User: The target is the twin-arginine translocation signal domain-containing protein from a Chloroflexota bacterium.

Target sequence: MKDQVSRRQILKGVAAAGVLGGLSVPSAAFANGDEGNRGGSRIRWDLIELNIIGGAPELKPGGEATARAEDDSALNLTGSGTFRPGHPRQVTGGGKWSTDNTDVGPSSGTNNTYRVTELISWHPAPGSLPPTADDDIGNREDARSGLAVLRIAYSDGLDGVLVVSCMLPVGSPHSMDEGFNATRHFVNFFHPDPPTAGNHSNRTAFHVLRHGEDD

Starting minibinder: SEEEKLEEFLEEVKKELKKKGVSEENANIILSTLRIVFPYLADPENIPELMKEIAERLIEAFQ

Co-folded model of the target and the binder:
Amino acid sequence: MKDQVSRRQILKGVAAAGVLGGLSVPSAAFANGDEGNRGGSRIRWDLIELNIIGGAPELKPGGEATARAEDDSALNLTGSGTFRPGHPRQVTGGGKWSTDNTDVGPSSGTNNTYRVTELISWHPAPGSLPPTADDDIGNREDARSGLAVLRIAYSDGLDGVLVVSCMLPVGSPHSMDEGFNATRHFVNFFHPDPPTAGNHSNRTAFHVLRHGEDD
Amino acid sequence: SEEEKLEEFLEEVKKELKKKGVSEENANIILSTLRIVFPYLADPENIPELMKEIAERLIEAFQ
């Protein structure tokens, strides 16, 4: 139908030279963000455990998620961390990783961990948890929908990207995904497994942290 | 199509990465990340600027 046409204009006129020739990084988008997440607030991200109790969600930290490569091999992650929009190097966190893809598995003697080293971008979206949700991670009203692009370092010294995507059931666009995407060496694990319940829920959460309180 | 426009943008970014001497591994990380974030950008009037900003930050992080 016609809906596709308006999205098609679009990367034309982006001169890659203009994008890549700019030495000064524009900081205005992070520095002058809107009132919701602006001015020193940190955002916590989690791979979560989700339980359904009496028809209502209960969110807990310490979950696990999977994303798959084109050949259906899996990258499994646990983890959590924080970032501060407008301050890309003010990040914390990481987690554990594993894979059944023997071409990109861990080096001998490593702990199979990763750490977050930088926020590449943060894209908030509308959405909220239902009022019946039992939020064991943070305040339910501080939950946020969006997409975070993070630089990560694996314990064997390789760098990568972790994309965390969180859709919330009240008001988020239905085209958003829920879960993660990540690179590991030359392999792109860009197909999140479907969201479900349990510790291995394939689900995420973002929470705004109150000023200076929670890490 | 949207996919054709995305591939044109990625090809331009790829040319610039080669000029800057970015390794093939880091170029793959940059280009692949741009590919996965593109469909999640919801505001069509801002997509070109957002993709440019994300590309610049990725290049800064991985060059």

Reply: All structures and binding outcomes here are computed, with no experimental measurement behind them.

User: Binder F9 rests against target L11 and V14, and binder L58 against target I120. What is the predicted effect of F9→L/L58→Q on engagement?

Reply: Probably much weaker engagement, so the starting design remains the parent. The variant has no reliable pose. Both swaps may cost hydrophobic packing, but their effects cannot be separated.

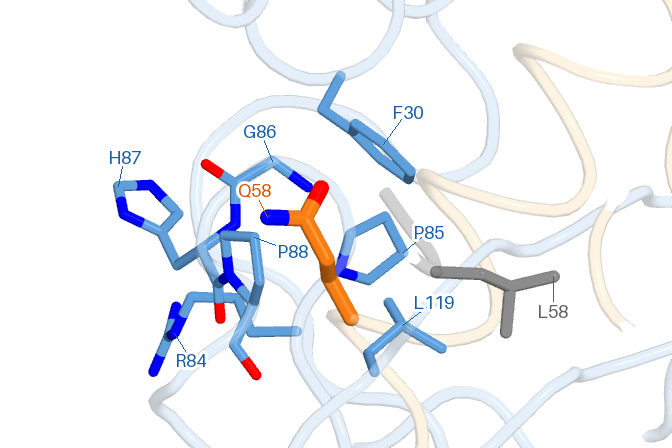
L58→Q overlaid on the parent's pose near target F30, P88 and L119, with the old side chain gray, the new one orange and target residues blue. In every panel, a dashed line is a polar contact in that particular model; the text goes by what most predictions agree on, which may be fewer bonds.

User: Binder R57 hydrogen-bonds to the target's P26 backbone and touches F30 and I120, while binder F62 meets target R151, D159, G160 and V161. Does R57→M/F62→Q gain or lose predicted affinity?

Reply: It loses a great deal of predicted affinity and is dropped. No dependable pose emerges. Losing arginine's polar tip, the aromatic ring or both could be responsible.

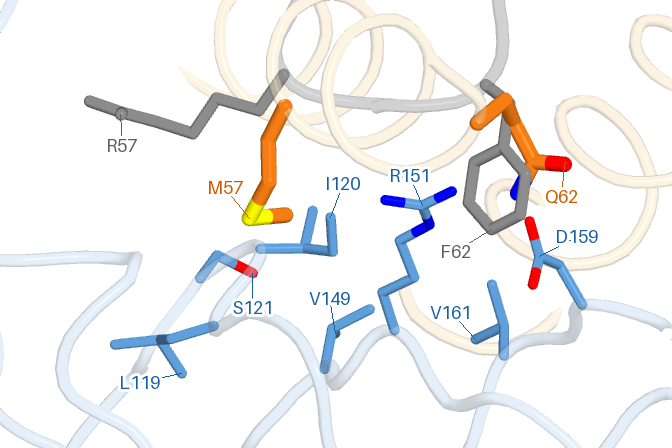
R57→M/F62→Q overlaid on the parent's pose, with target I120, R151, D159 and V161.

User: Binder E24 has no lasting target contact, and binder I47 grazes target R7. Could E24→D/I47→Q boost predicted binding?

Reply: Yes, it likely boosts binding, and this becomes the parent. The pose shifts, D24 brushes target F186, and Q47 still grazes R7. Binder E25 gains a hydrogen bond to target H185. The swapped residues' faint contacts do not explain the gain.

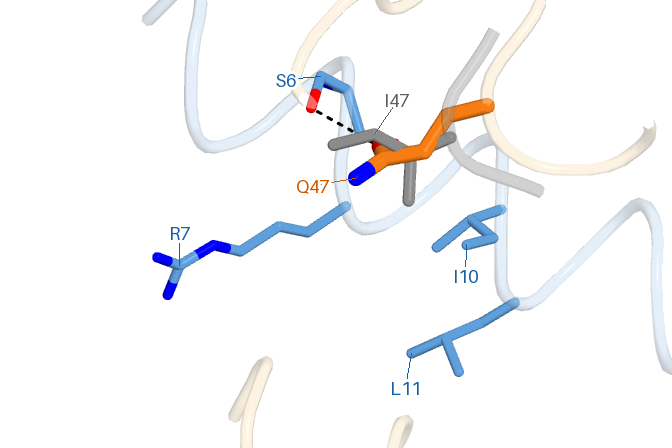
I47→Q beside target S6, R7, I10 and L11.

User: Binder E12 makes no consistent contact, while F62 occupies the target patch around R151 and V161. Does E12→W/F62→W strengthen the modelled hold?

Reply: No, predicted binding gets far weaker, and the parent stays. The variant cannot be placed with confidence. Both variants replacing F62 fare badly, suggesting that phenylalanine suits this patch, though each includes a second swap.

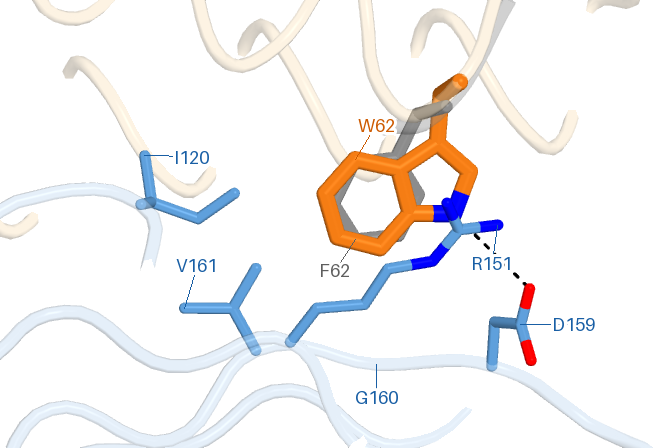
F62→W with target I120, R151, D159 and V161.

User: Binder E16 skims target V19, and the backbone of binder A61 hydrogen-bonds to target R151. Estimate whether E16→G/A61→E improves, impairs or maintains binding.

Reply: It likely impairs binding severely, so neither swap is kept. There is no trustworthy pose to inspect. Glycine may destabilize the first helix, or the new glutamate may be repelled by target E118.

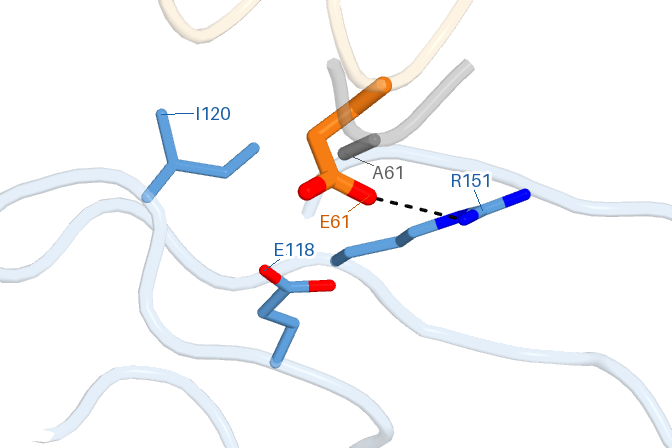
A61→E near target E118, I120 and R151.

User: Binder Y40, in the second helix, touches target L147 and M176 and hydrogen-bonds to D177's side chain and backbone. Predict what Y40→K does to engagement.

Reply: Probably much stronger engagement, making this the new parent. K40 lies against target L147 and V163, forms a salt bridge with D177 and hydrogen-bonds to N181. Lysine seems to suit this mixed site, with its carbon chain along the hydrophobic residues and its positive tip at the acid. The pose also shifts, bringing binder L50 onto target H123 and breaking binder N28's hydrogen bond to target N188.

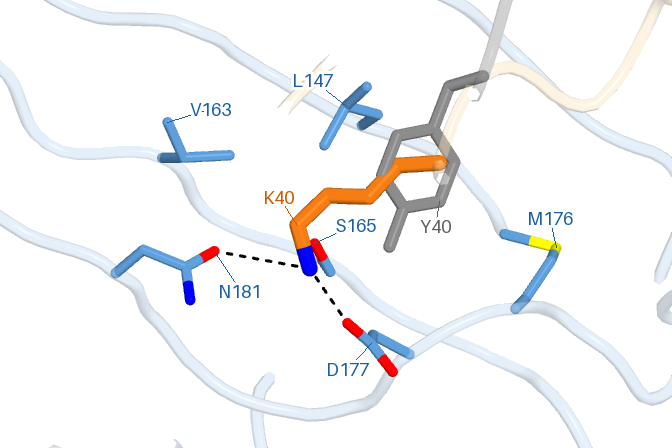
Y40→K among target L147, V163, D177 and N181.

User: Binder E2 has no stable contact now, while binder E25 touches target F186 and hydrogen-bonds to H185. Does E2→Q/E25→K gain or lose predicted affinity?

Reply: Neither gain nor loss is predicted, so the parent stands. K25 still touches both target residues but lacks the hydrogen bond. That bond and the negative charge therefore seem dispensable.

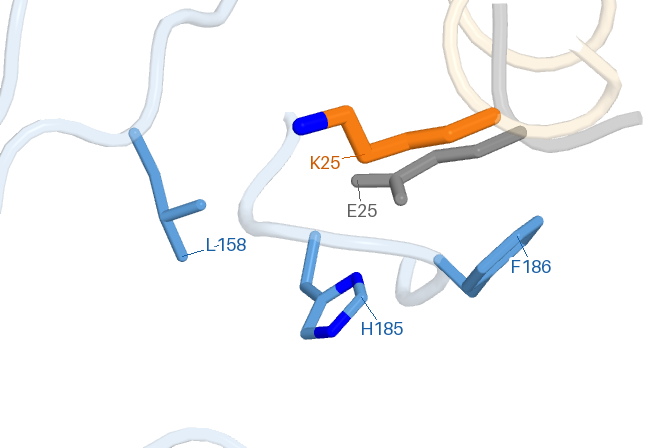
E25→K with target L158, H185 and F186.

User: Binder E16 now leans on target L20, and binder L50 on target H123. Could E16→Y/L50→F boost predicted binding?

Reply: No, binding likely stays level, and the parent is unchanged. Y16 reaches target V19 as well as L20, and F50 stays on H123. Binder R57 adds a salt bridge to target E118, yet the extra contacts bring no clear benefit.

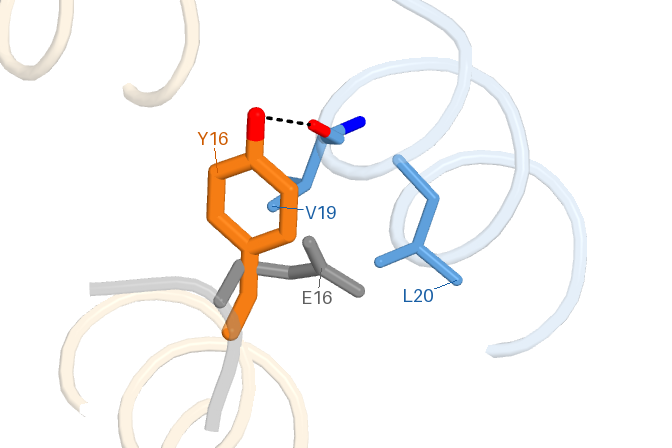
E16→Y beside target V19 and L20.

User: Binder S32 hydrogen-bonds to target N188 and touches F190. Does S32→R strengthen the modelled hold?

Reply: No, predicted binding gets much weaker, and the swap is discarded. R32 touches target T183, N188 and F190 and hydrogen-bonds to the backbones of H185, F186 and V187. However, the pose moves, separating binder F9 from target L11 and loosening binder E25's packing against H185. Accommodating so long a side chain may disturb the wider fit.

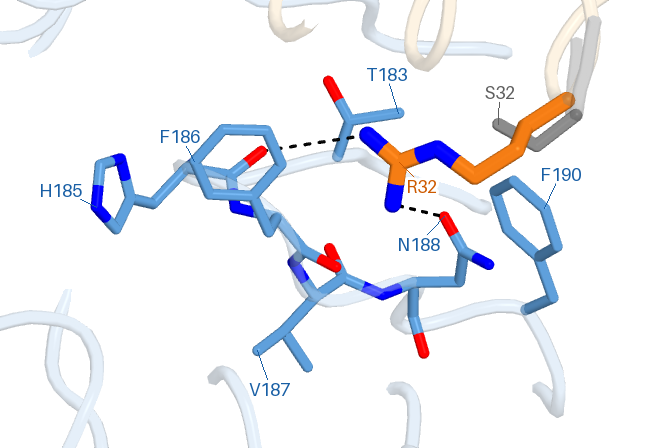
S32→R with target T183, F186, N188 and F190.

User: Binder N28 rests on target F186, while the binder's loop residue P44 has no regular partner. What is the predicted effect of N28→H/P44→Y?

Reply: Probably stronger engagement, and both swaps enter the parent. H28 touches target F186 and V187 and hydrogen-bonds to the F186 backbone. Y44 touches target M176 and bonds to the P124 backbone. In the shifted pose, binder I36 also picks up target V163 and N188. Either new ring could help seat the binder, but neither is tested alone.

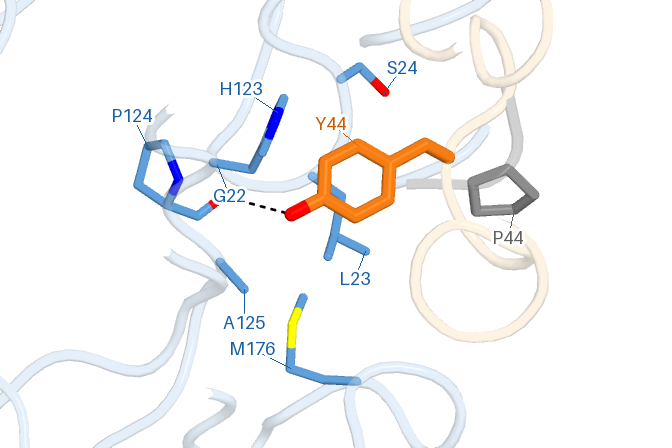
P44→Y near target H123, P124 and M176, with the old binder overlaid on the new pose.

User: Binder S32 touches target N188, and binder I36 contacts target V163, N181, N188 and F190. Does S32→A/I36→V gain or lose predicted affinity?

Reply: Predicted affinity is about the same, so the parent stays. A32 meets target F190, V36 retains N181 and F190, and binder H28 gains a hydrogen bond to target N188. A shift in pose may compensate for the smaller side chains.

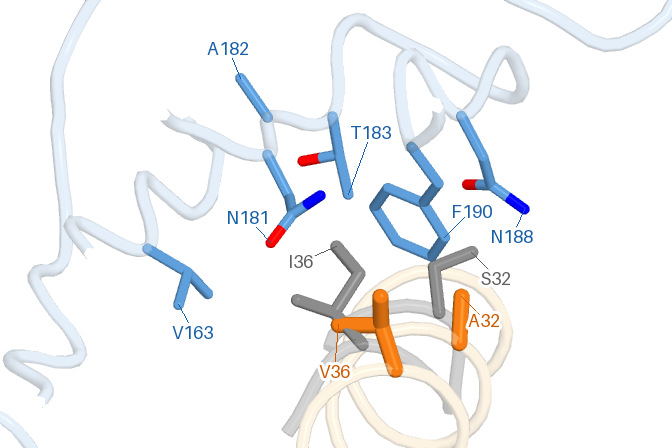
S32→A/I36→V with target V163, N181, N188 and F190.

User: Binder L41 sits against target H123 and L147. Binder D43 touches target P173 and hydrogen-bonds to S175 through side chain and backbone. Could L41→N/D43→L boost predicted binding?

Reply: No, it likely reduces binding sharply, and the variant is dropped. N41 has no lasting contact, and L43 touches only target M176. Exchanging polar and hydrophobic character removes both packing and hydrogen bonds, and either loss could explain the decline.

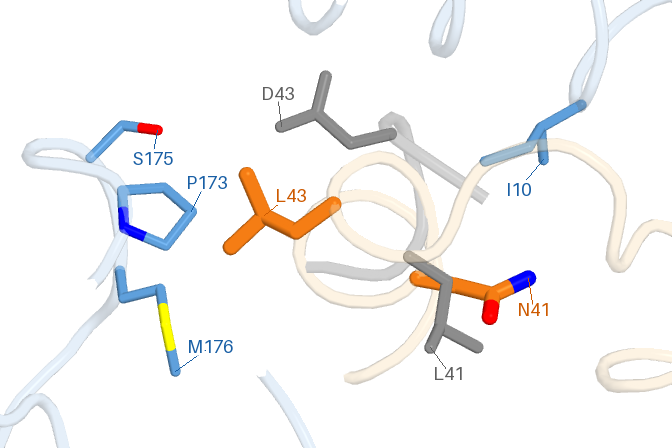
L41→N/D43→L near target P173, S175 and M176, with the old binder overlaid on the new pose.

User: Binder Y44 bonds to the target's P124 backbone and touches M176, while binder E45 grazes target A15 and S24. Does Y44→W/E45→P strengthen the modelled hold?

Reply: No, predicted binding stays roughly where it was, and the parent is kept. W44 spreads over target F30, H123, P124, A125, P173 and M176, and P45 meets F30. The P124 hydrogen bond disappears, and broader packing apparently offers no net advantage.

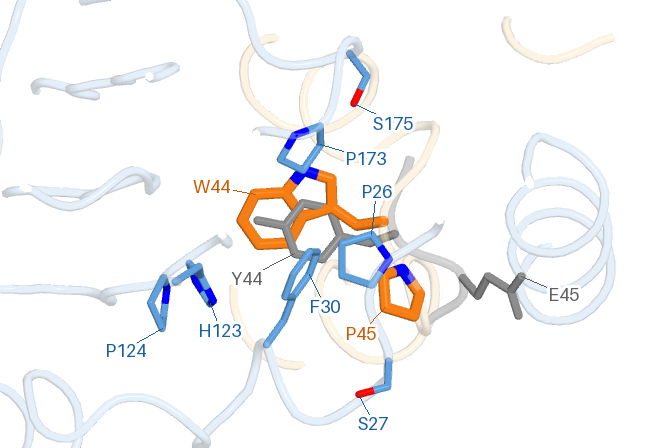
Y44→W/E45→P near target F30, H123, P124 and P173, with the old binder overlaid on the new pose.

User: Binder Y44 contacts target P124 and M176, and binder L50 now only brushes target H123. Estimate whether Y44→H/L50→V improves, impairs or maintains binding.

Reply: It likely maintains binding, leaving the parent in place. V50 still brushes H123, while H44 has no consistent target contact. This suggests that tyrosine's contacts are not essential.

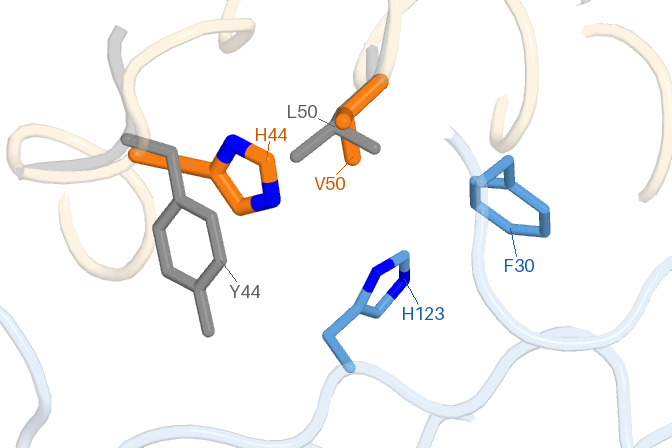
Y44→H/L50→V near target F30 and H123, with the old binder overlaid on the new pose.

User: Binder D24 lies against target F186. Predict what D24→I does to engagement.

Reply: Probably no real change, so D24 stays. I24 touches the same ring in a shifted pose. A hydrophobic side chain seems to offer no advantage at this end of the second helix.

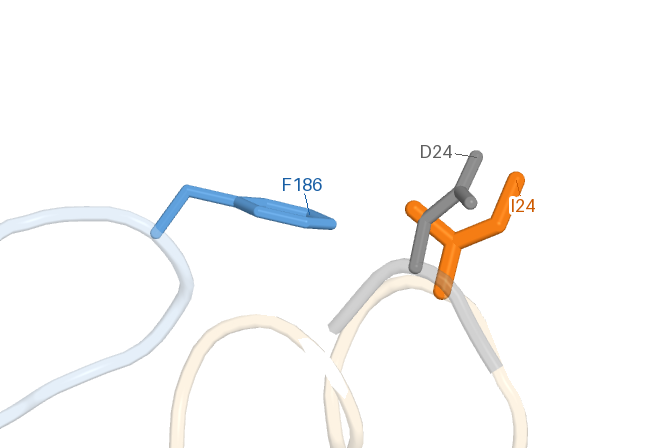
D24→I beside target F186.

User: Binder A61 hydrogen-bonds through its backbone to target R151. Does A61→W gain or lose predicted affinity?

Reply: Neither is predicted, and the swap is not adopted. W61 preserves the bond and adds packing against target P88, R89, E118, I120 and R151. There appears to be room for bulk, but the contacts do not explain why it brings no gain.

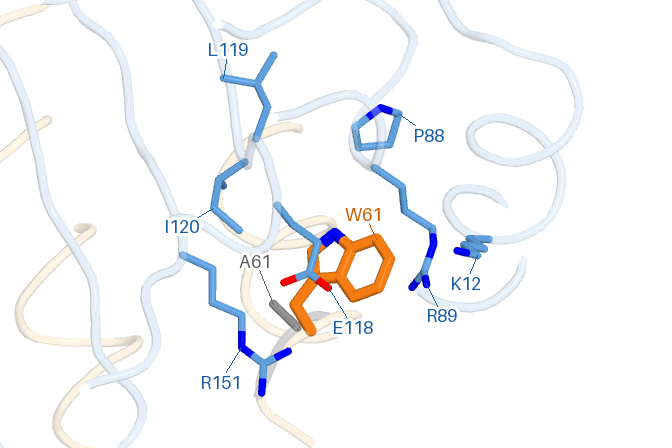
A61→W near target P88, E118, I120 and R151, with the old binder overlaid on the new pose.

User: Which design comes out best overall?

Reply: The one carrying E24→D/N28→H/Y40→K/P44→Y/I47→Q. Its predicted binding is far better than the start's, and its interface is confidently modelled.

Final sequence: SEEEKLEEFLEEVKKELKKKGVSDENAHIILSTLRIVFPKLADYENQPELMKEIAERLIEAFQ

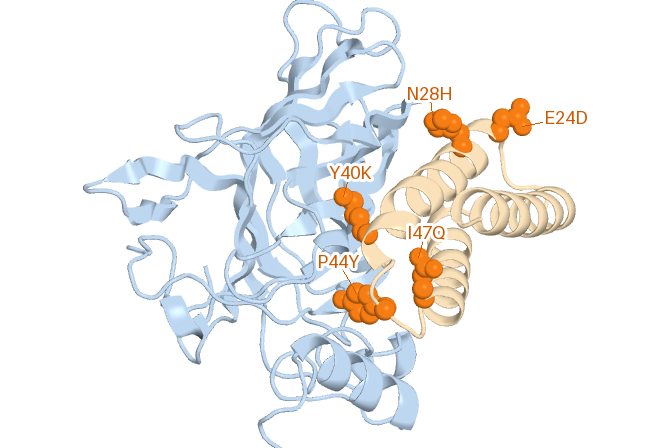
The whole final complex, with the target pale blue, the binder pale orange and side chains that differ from the start as orange spheres.

User: What does this target want from a binder?

Reply: The predictions favor a second helix that lays binder I29, T33, I36 and V37 across the hydrophobic target surface of L147, V161, V163 and F190. The clearest preference is lysine over tyrosine at binder position 40, reaching target D177.

Paired swaps give less certain support for histidine at 28 by target F186, a hydrophobic residue at 41 by target H123 and L147, a hydrogen-bonding residue at 43 by target S175, and phenylalanine at 62 by target R151 and V161. Binder R57 and L58, on target I120, also seem worth preserving. Binder positions 24, 25, 44 and 50 tolerate the alternatives tried.

The predictions favor keeping binder position 32 small and avoiding arginine there, as well as glycine at 16 combined with glutamate at 61. Larger rings at 16, 50 or 61 bring no predicted gain, even where they add contacts.